# Edits to a minibinder against a Gemmatimonadota thioredoxin family protein

The target was a thioredoxin family protein from Gemmatimonadota.

Target sequence: MTDVTAGPDLGAYWKNAFSWDDYLNREVQQNADLWKSLYGRAAVSDAARERANGLGGSWRILVISEDWCGDAFNTVPVMARLAEGVPGIELRVAKRDENLELMDAFLTNGSRSIPIAIVLREDDTVAGHWGPRPPELQEFVLSEKKKGERPVEEIYKDVRTWYARDRGETTVRQILDIIAAA

Starting binder sequence: SKAEKIAQYLIDNGDVEELKELFGIGNDYIILYYYTDYLQEEGIDEDLTDEDMEEIVEAFFAKQ

Backbone model:
């Protein structure tokens, strides 16, 4: 039995988190048109849906997100489409700055990086978490910053292109990998 | 036209060869990112339709 007093009460955070509809249509203010456009164009492949259905089980994805975050609006809408397409997957969203104790349980190299997708089992235990970026993309960003040869703005334009080419395929695959290993 | 203005914005602010490659394979997704920047800089709040996206790509190539 997991010691539920050792970290944040994930069941309580789940219950208080926004449904996707409420997050997208009521809570998002910055970049709202972009969030809605990216969600409108987001899709999960038939192969990914078939894989997710074949894995079975009941999963809750608790996402930590903020509307100003570029990695968030490039990935969370695709996660929402995955949940919509797979009966065994539910998704809810918590704002980072309203949930700092939750955020601090899922730091990335000591930083409050978002988005984070926490994959929960029915008993509120953590199967794993994903984020803030696909590792391939994070490796690219860190390598470019270390070289110091270009302004950060140019690196982030490459990140936008990477997401545009990928169209959420890597994010969906990596979340399903977490579920598969659970 | 709206499409011509946005196409010019893409040319002025994007990597033209990269955009040609993406548009050439039917991937117009990246327009959404540049359009968000365009709205912020111009103070305009208009939605893009699928027809707008097609017209933007056509205008982009017409300016080549």
């Amino acid at each position: 039995m997991t010691d539920v007093t050792a970290g944040p009460d994930l069941g309580a955070y789940w219950k208080n988190a926004f449904s996707w509809d409420d997050y997208l249509n009521r809570e998002v203010q910055q970049n709202a048109d972009l969030w809605k456009s990216l969600y409108g164009r987001a899709a999960v492949s038939d192969a990914a849906r078939e894989r997710a259905n074949g894995l079975g089980g009941s999963w809750r994805i608790l996402v930590i997100s903020e509307d100003w975050c570029g990695d968030a609006f490039n990935t969370v809408p695709v996660m929402a489409r995955l949940a919509e397409g797979v009966p065994g997957i539910e998704l809810r969203v918590a704002k980072r700055d309203e949930n700092l104790e939750l955020m601090d349980a899922f730091l990335t190299n000591g930083s409050r990086s978002i988005p984070i997708a926490i994959v929960l089992r029915e008993d509120d235990t953590v199967a794993g978490h994903w984020g803030p970026r696909p590792p391939e993309l994070q490796e690219f960003v860190l390598s470019e910053k270390k070289k110091g040869e270009r302004p950060v703005e140019e690196i982030y334009k490459d990140v936008r292109t990477w997401y545009a080419r990928d169209r959420g395929e890597t994010t969906v695959r990596q979340i399903l990998d977490i579920i598969a290993a659970a | 036209s709206k499409a011509e203005k946005i196409a010019q914005y893409l040319i002025d602010n994007g990597d033209v060869e990269e955009l040609k490659e993406l548009f050439g394979i039917g991937n117009d997704y990246i327009i959404l990112y540049y359009y968000t920047d365009y709205l912020q800089e111009e103070g305009i709040d208009e939605d893009l339709t699928d027809e707008d996206m097609e017209e933007i790509v056509e205008a982009f190539f017409a300016k080549q």

Every structure and binding outcome here came from computation, and none was measured.

## Variant 1: p.Leu22Phe and p.Asp37Leu

The starting binder was the first baseline. It could not be placed reliably on the target, so Leu22 in its second helix and Asp37 in its third had no known partners. The edits p.Leu22Phe and p.Asp37Leu together worsened predicted binding.

The variant's placement was also uncertain, leaving no contacts to explain the loss. Neither edit was kept.

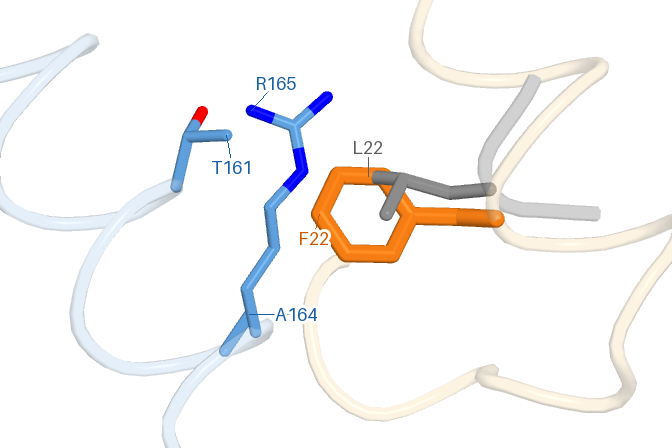
The p.Leu22Phe edit, with the old side chain in gray, the new one in orange, and target residues Thr161, Ala164 and Arg165 in blue. Throughout, dashed lines are the polar contacts of just the one model drawn; the text counts only contacts that most of the models share.

## Variant 2: p.Leu32Val

Binder Leu32, in helix 3, had no dependable contacts. Once p.Leu32Val was in place, the binder was predicted to hold the target more loosely.

No clear binding mode emerged. Valine is shorter than leucine and less suited to a helix, and either property may have mattered. Leucine stayed.

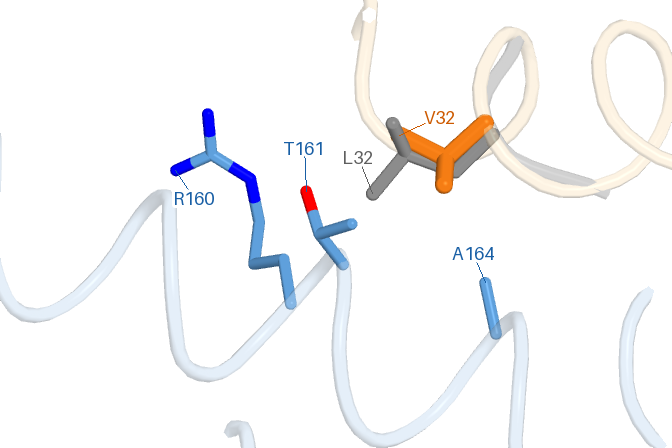
The p.Leu32Val edit near target Arg160, Thr161 and Ala164, with the old binder overlaid on the new pose.

## Variant 3: p.Leu39Tyr and p.Asp45Glu

Binder Leu39 sat in helix 3 and Asp45 in a loop, both without established partners. With p.Leu39Tyr and p.Asp45Glu made, the prediction was that binding would be about the same.

Adding an aromatic ring and lengthening the acidic side chain left the interface unresolved. The baseline did not change.

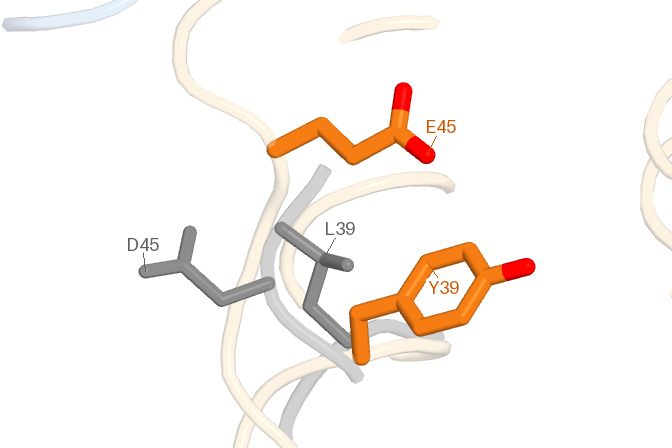
The p.Asp45Glu and p.Leu39Tyr edits, with the old binder overlaid on the new pose and no target residue near enough to draw.

## Variant 4: p.Glu21Gly and p.Tyr33Leu

What binder Glu21 in helix 2 and Tyr33 in helix 3 touched was unknown. Replacing them with glycine and leucine, respectively, weakened computed binding.

The model offered no trustworthy contacts. Glycine removes a charge and can loosen a helix, while leucine lacks tyrosine's ring and hydroxyl, so either edit could have been responsible. Both were dropped.

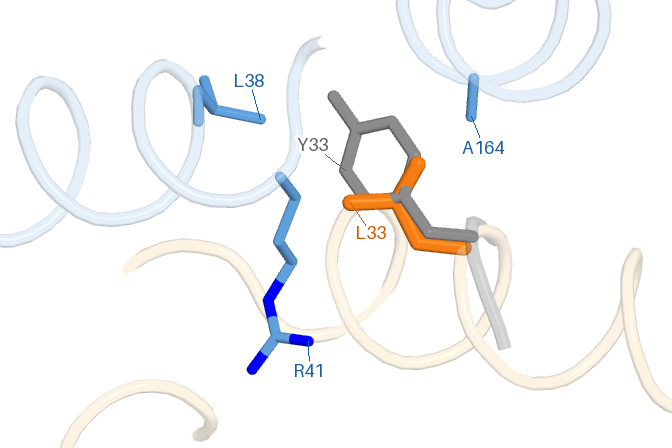
The p.Tyr33Leu edit near target Leu38, Arg41 and Ala164, with the old binder superposed on the new pose.

## Variant 5: p.Glu18Tyr and p.Leu32Phe

Binder Glu18 in helix 2, like Leu32, had no assignable partner. Once p.Glu18Tyr and p.Leu32Phe were introduced, the binder was expected to bind less tightly.

With both rings added, the complex remained too uncertain to show why. The pair was not carried forward.

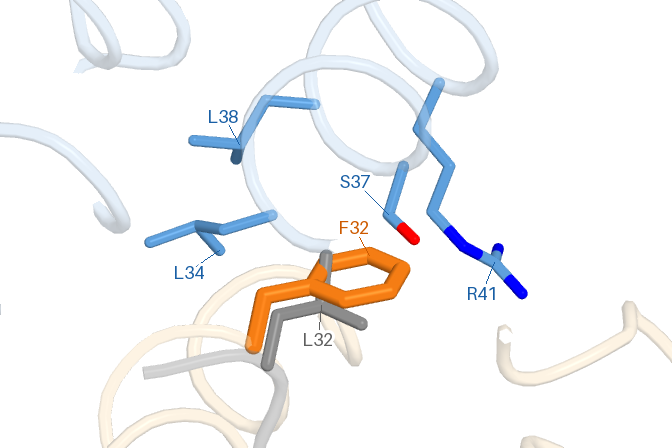
The p.Leu32Phe edit beside target Leu34, Ser37, Leu38 and Arg41.

## Variant 6: p.Leu39Tyr

Binder Leu39, its contacts still undefined, was now edited alone. With p.Leu39Tyr made, the model indicated that binding would be compromised.

There was again no reliable interface to inspect. Comparison with variant 3 suggested that p.Asp45Glu had offset a cost of the tyrosine, by an unknown route. The edit was set aside.

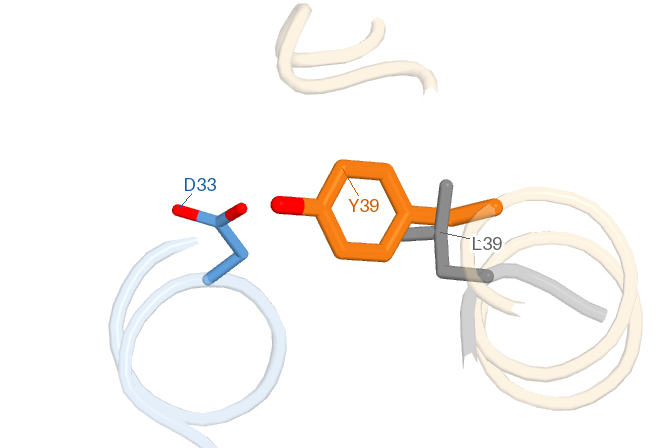
The p.Leu39Tyr edit with target Asp33.

## Variant 7: p.Ile30Met and p.Asp37Gly

Binder Ile30 and Asp37 both lay in helix 3, with no settled position against the target. The combination of p.Ile30Met and p.Asp37Gly lowered predicted affinity.

The variant gave no firm contacts either. Glycine may have destabilized the helix, but its effect could not be separated from that of methionine. The starting binder remained the baseline.

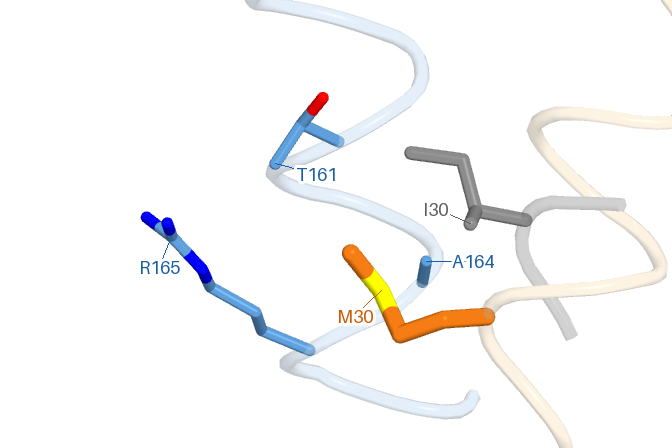
The p.Ile30Met edit near target Thr161, Ala164 and Arg165.

## Variant 8: p.Tyr29Leu and p.Asp47Met

Neither binder Tyr29, early in helix 3, nor Asp47, in a loop, had known contacts. Once p.Tyr29Leu and p.Asp47Met were in place, the binder was predicted to bind more tightly.

The complex now had a credible geometry. Binder Leu29 rested against target Arg41 and Arg167, and binder Met47 against target Asp33. Leucine may have fitted between the arginines more easily than a ring, and methionine may have relieved repulsion between aspartates. Neither edit was tested alone, and both entered the new baseline.

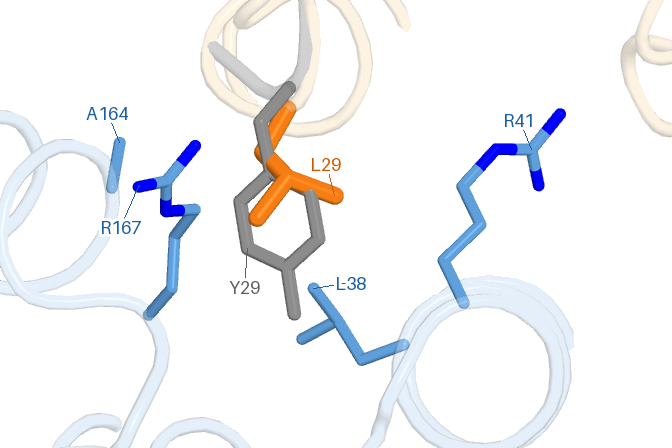
The p.Tyr29Leu edit among target Leu38, Arg41, Ala164 and Arg167.

## Variant 9: p.Glu21Arg and p.Leu29Trp

Binder Glu21 formed a salt bridge with target Arg165, and binder Leu29 lay against target Arg41 and Arg167. With p.Glu21Arg and p.Leu29Trp made, binding was expected to be severely compromised.

The binder no longer had a well-defined placement. Charge reversal could have repelled target Arg165, and tryptophan could have been too bulky for the space leucine occupied. Both edits were discarded.

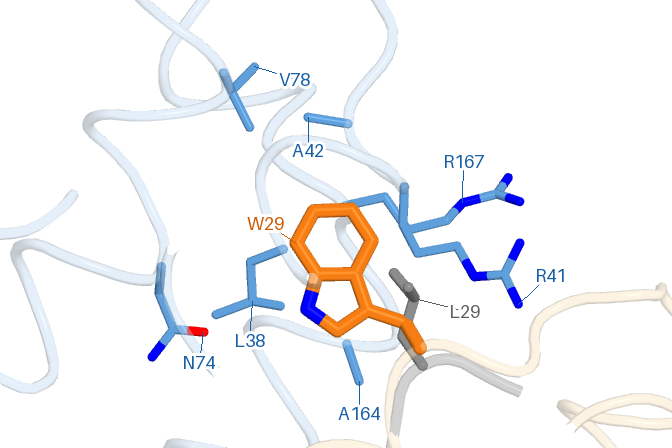
The p.Leu29Trp edit with surrounding target residues, including Leu38, Arg41, Asn74, Ala164 and Arg167.

## Variant 10: p.Glu18Gln and p.Asp37Tyr

Binder Glu18 only grazed target Thr161 and Arg165, whereas binder Asp37 made a salt bridge with target Arg160. Together, p.Glu18Gln and p.Asp37Tyr greatly worsened modelled binding.

The binding mode became uncertain. Each edit removed a negative charge facing a basic target helix. Losing the salt bridge was a plausible cause, although Asp37 was never edited alone. The baseline was retained.

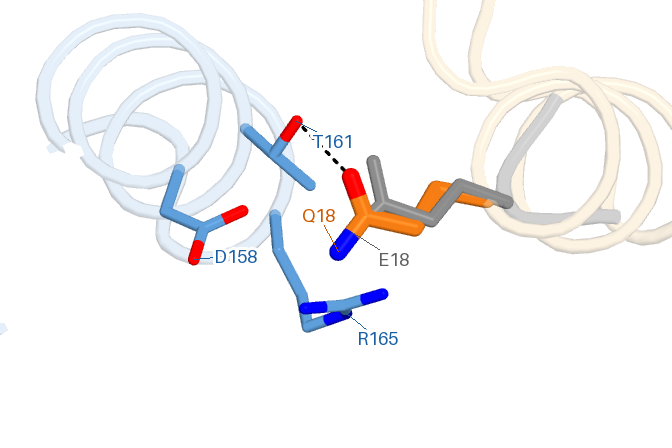
The p.Glu18Gln edit near target Asp158, Thr161 and Arg165.

## Variant 11: p.Leu39Lys

Binder Leu39 made no consistent contact with the target in this baseline. Once p.Leu39Lys was introduced, the binder was predicted to bind far more tightly.

Lys39 formed a salt bridge with target Asp33. Elsewhere, binder Glu18 gained packing and a hydrogen bond with target Thr161. A long, positive side chain probably suited the nearby acid in a way that neutral leucine or tyrosine could not. This variant became the baseline.

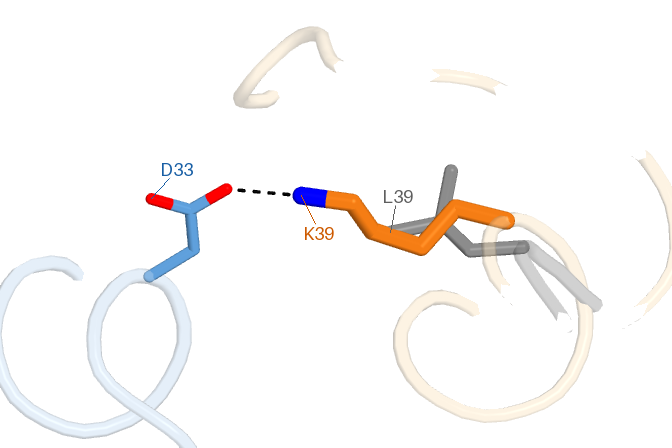
The p.Leu39Lys edit with target Asp33.

## Variant 12: p.Asn27Ser and p.Asp50Leu

Binder Asn27, in a loop, hydrogen-bonded to target Arg167 and the backbone of target Ala164. Binder Asp50, in helix 4, formed a salt bridge with target Arg41. With p.Asn27Ser and p.Asp50Leu made, computed binding was essentially untouched.

Ser27 kept the backbone bond and leaned on target Arg167, while Leu50 packed against target Arg41. The backbone of binder Gly26 gained a hydrogen bond to target Arg167, and packing elsewhere was both gained and lost. These exchanges appeared to cancel, and the edits were not kept.

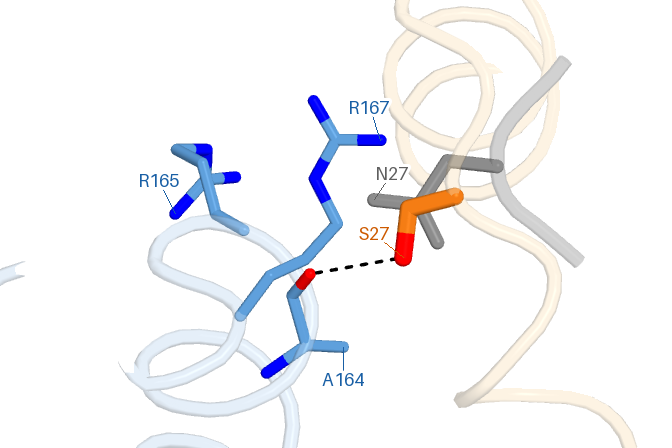
The p.Asn27Ser edit beside target Ala164, Arg165 and Arg167.

## Variant 13: p.Tyr33Gln and p.Met47Lys

Binder Tyr33 nestled among target Leu34, Leu38, Asn74 and Arg160, hydrogen-bonding to Asn74. Binder Met47 lay across target Asp33, Lys36 and Ser37. The pair p.Tyr33Gln and p.Met47Lys sharply reduced predicted affinity.

Gln33 kept the hydrogen bond and the Arg160 contact but lost the target leucines. Lys47 touched only target Asp33, without a salt bridge, and binder Asp50 lost its bridge to target Arg41. The hydrogen bond seemed insufficient with so much packing gone, though the cost could not be divided between the edits. Both were rejected.

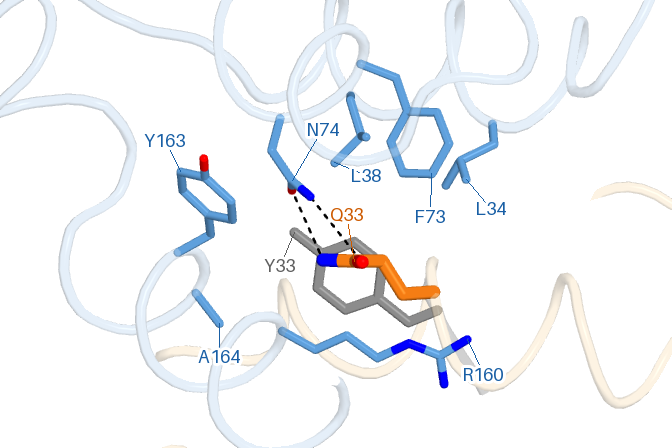
The p.Tyr33Gln edit with surrounding target residues, including Leu34, Leu38, Phe73, Asn74 and Arg160.

## Variant 14: p.Leu32Ile

Binder Leu32 rested on target Ser37 and Leu38. Once p.Leu32Ile was in place, the binder was predicted to bind much as before.

Ile32 kept those partners and also reached target Arg41. The site seemed to tolerate an aliphatic side chain of equal size, whereas the smaller valine had fared worse in the starting binder. The baseline kept leucine.

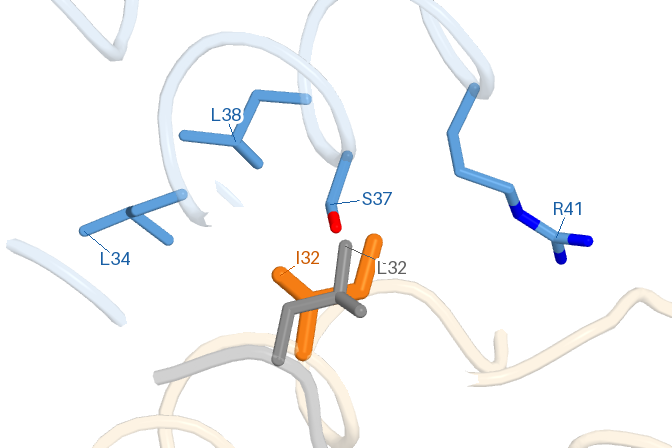
The p.Leu32Ile edit beside target Leu34, Ser37, Leu38 and Arg41.

## Variant 15: p.Glu18Trp and p.Asn27Tyr

Binder Glu18 touched and hydrogen-bonded to target Thr161, while binder Asn27 bonded to target Arg167 and the Ala164 backbone. With p.Glu18Trp and p.Asn27Tyr made, binding was expected to improve.

Trp18 lay against target Lys157 and Arg160 and still hydrogen-bonded to Thr161. Tyr27 packed against target Ala164 without asparagine's hydrogen bonds. The binder shifted, and its Asp15 gained a salt bridge with target Lys157 while approaching the like-charged Glu154. Binder Leu22 moved from target Arg165 to Thr161.

Tryptophan can cover the hydrocarbon stems of basic residues while donating a hydrogen bond, which may have helped, but the gain belonged to the pair. Both edits joined the baseline.

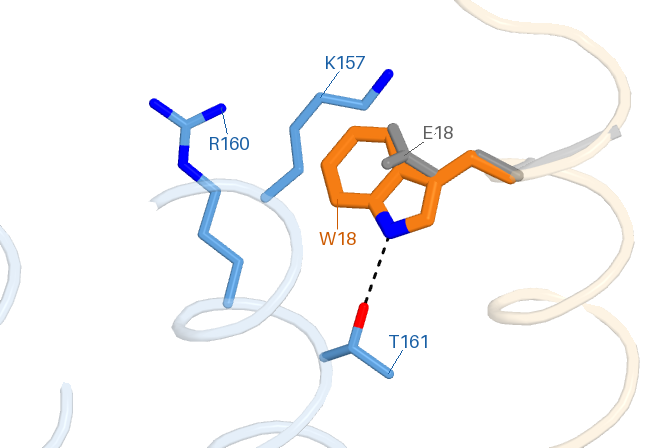
The p.Glu18Trp edit near target Lys157, Arg160 and Thr161, with the old binder overlaid on the new pose.

## Variant 16: p.Asp15Glu

Binder Asp15, in a loop, packed against and formed a salt bridge with target Lys157, close to target Glu154. Lengthening it through p.Asp15Glu made predicted binding much worse.

Glu15 kept the salt bridge and the acidic neighbor but lost the packing. Its extra methylene may have spoiled a close fit, although this small change in contacts did not fully explain so large a loss. Aspartate stayed.

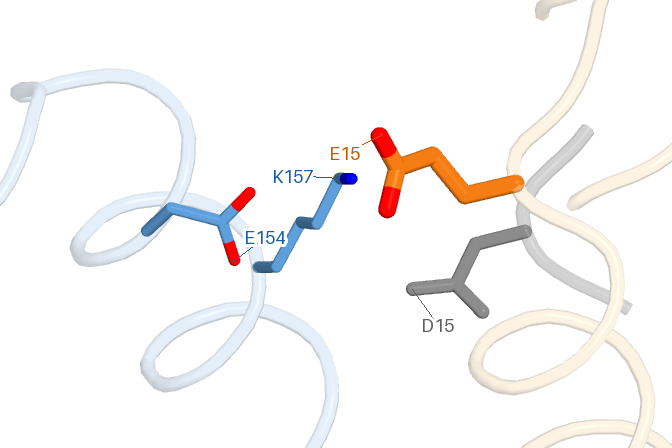
The p.Asp15Glu edit with target Glu154 and Lys157.

## Variant 17: p.Asp28Met and p.Tyr33Pro

In binder helix 3, Asp28 formed a salt bridge with target Arg41. Binder Tyr33 contacted target Leu34, Phe73 and Arg160 and hydrogen-bonded to Asn74. Once p.Asp28Met and p.Tyr33Pro were introduced, the binder was modelled as binding far more loosely.

Met28 merely brushed target Arg41, and Pro33 scarcely reached target Leu34. The lost salt bridge, the lost tyrosine contacts and proline's tendency to break helices could each have contributed. Neither edit was kept.

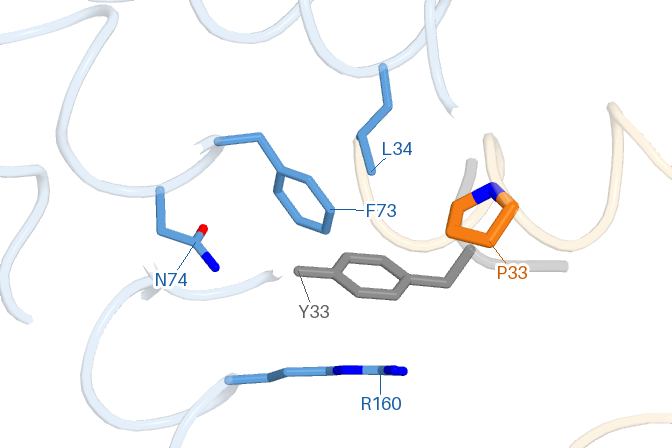
The p.Tyr33Pro edit near target Leu34, Phe73, Asn74 and Arg160.

## The resulting design

The best design overall was variant 15, carrying p.Glu18Trp, p.Asn27Tyr, p.Tyr29Leu, p.Leu39Lys and p.Asp47Met. Its predicted binding was far better than that of the start, and its interface was modelled with confidence.

Final binder sequence: SKAEKIAQYLIDNGDVEWLKELFGIGYDLIILYYYTDYKQEEGIDEMLTDEDMEEIVEAFFAKQ

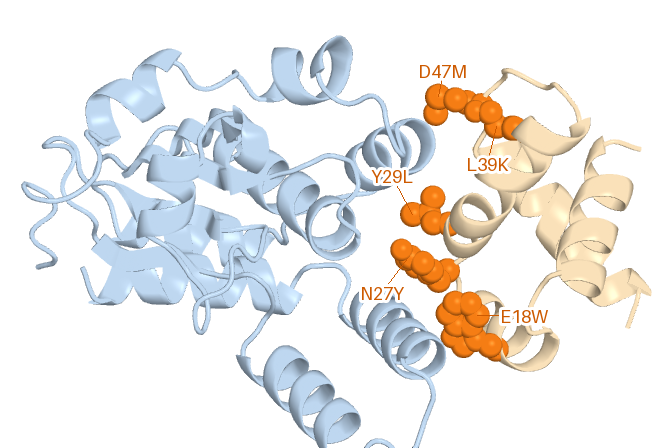
The whole final complex, with the target in pale blue, the binder in pale orange, and side chains that differ from the start as orange spheres.

## What the predictions favored against this target

The predictions favored charges matched to a mostly basic surface. Binder Asp15 paired with target Lys157, binder Glu21 with target Arg165, and binder Asp28 and Asp50 with target Arg41. Target Asp33 called for the opposite charge, and lysine at binder position 39 was the only single edit to improve predicted binding.

They also favored aromatic residues able to hydrogen-bond: binder Tyr33 against target Leu34, Phe73, Asn74 and Arg160, and binder Trp18 against target Lys157, Arg160 and Thr161. Binder Leu22, Ile25, Leu29, Leu32 and Met47 supplied medium-sized nonpolar packing, and Tyr27 covered target Ala164. The preferences at binder positions 18, 27, 29, 33 and 47 rested on paired edits.

The clearest things to avoid in the binder were glutamate at 15 and, at least in the starting sequence, valine at 32 and tyrosine at 39. Paired edits also argued, less directly, against replacing Tyr33, placing a bulky ring at 29, or removing the acids at 21, 28 and 37, whereas the acid at 50 appeared replaceable.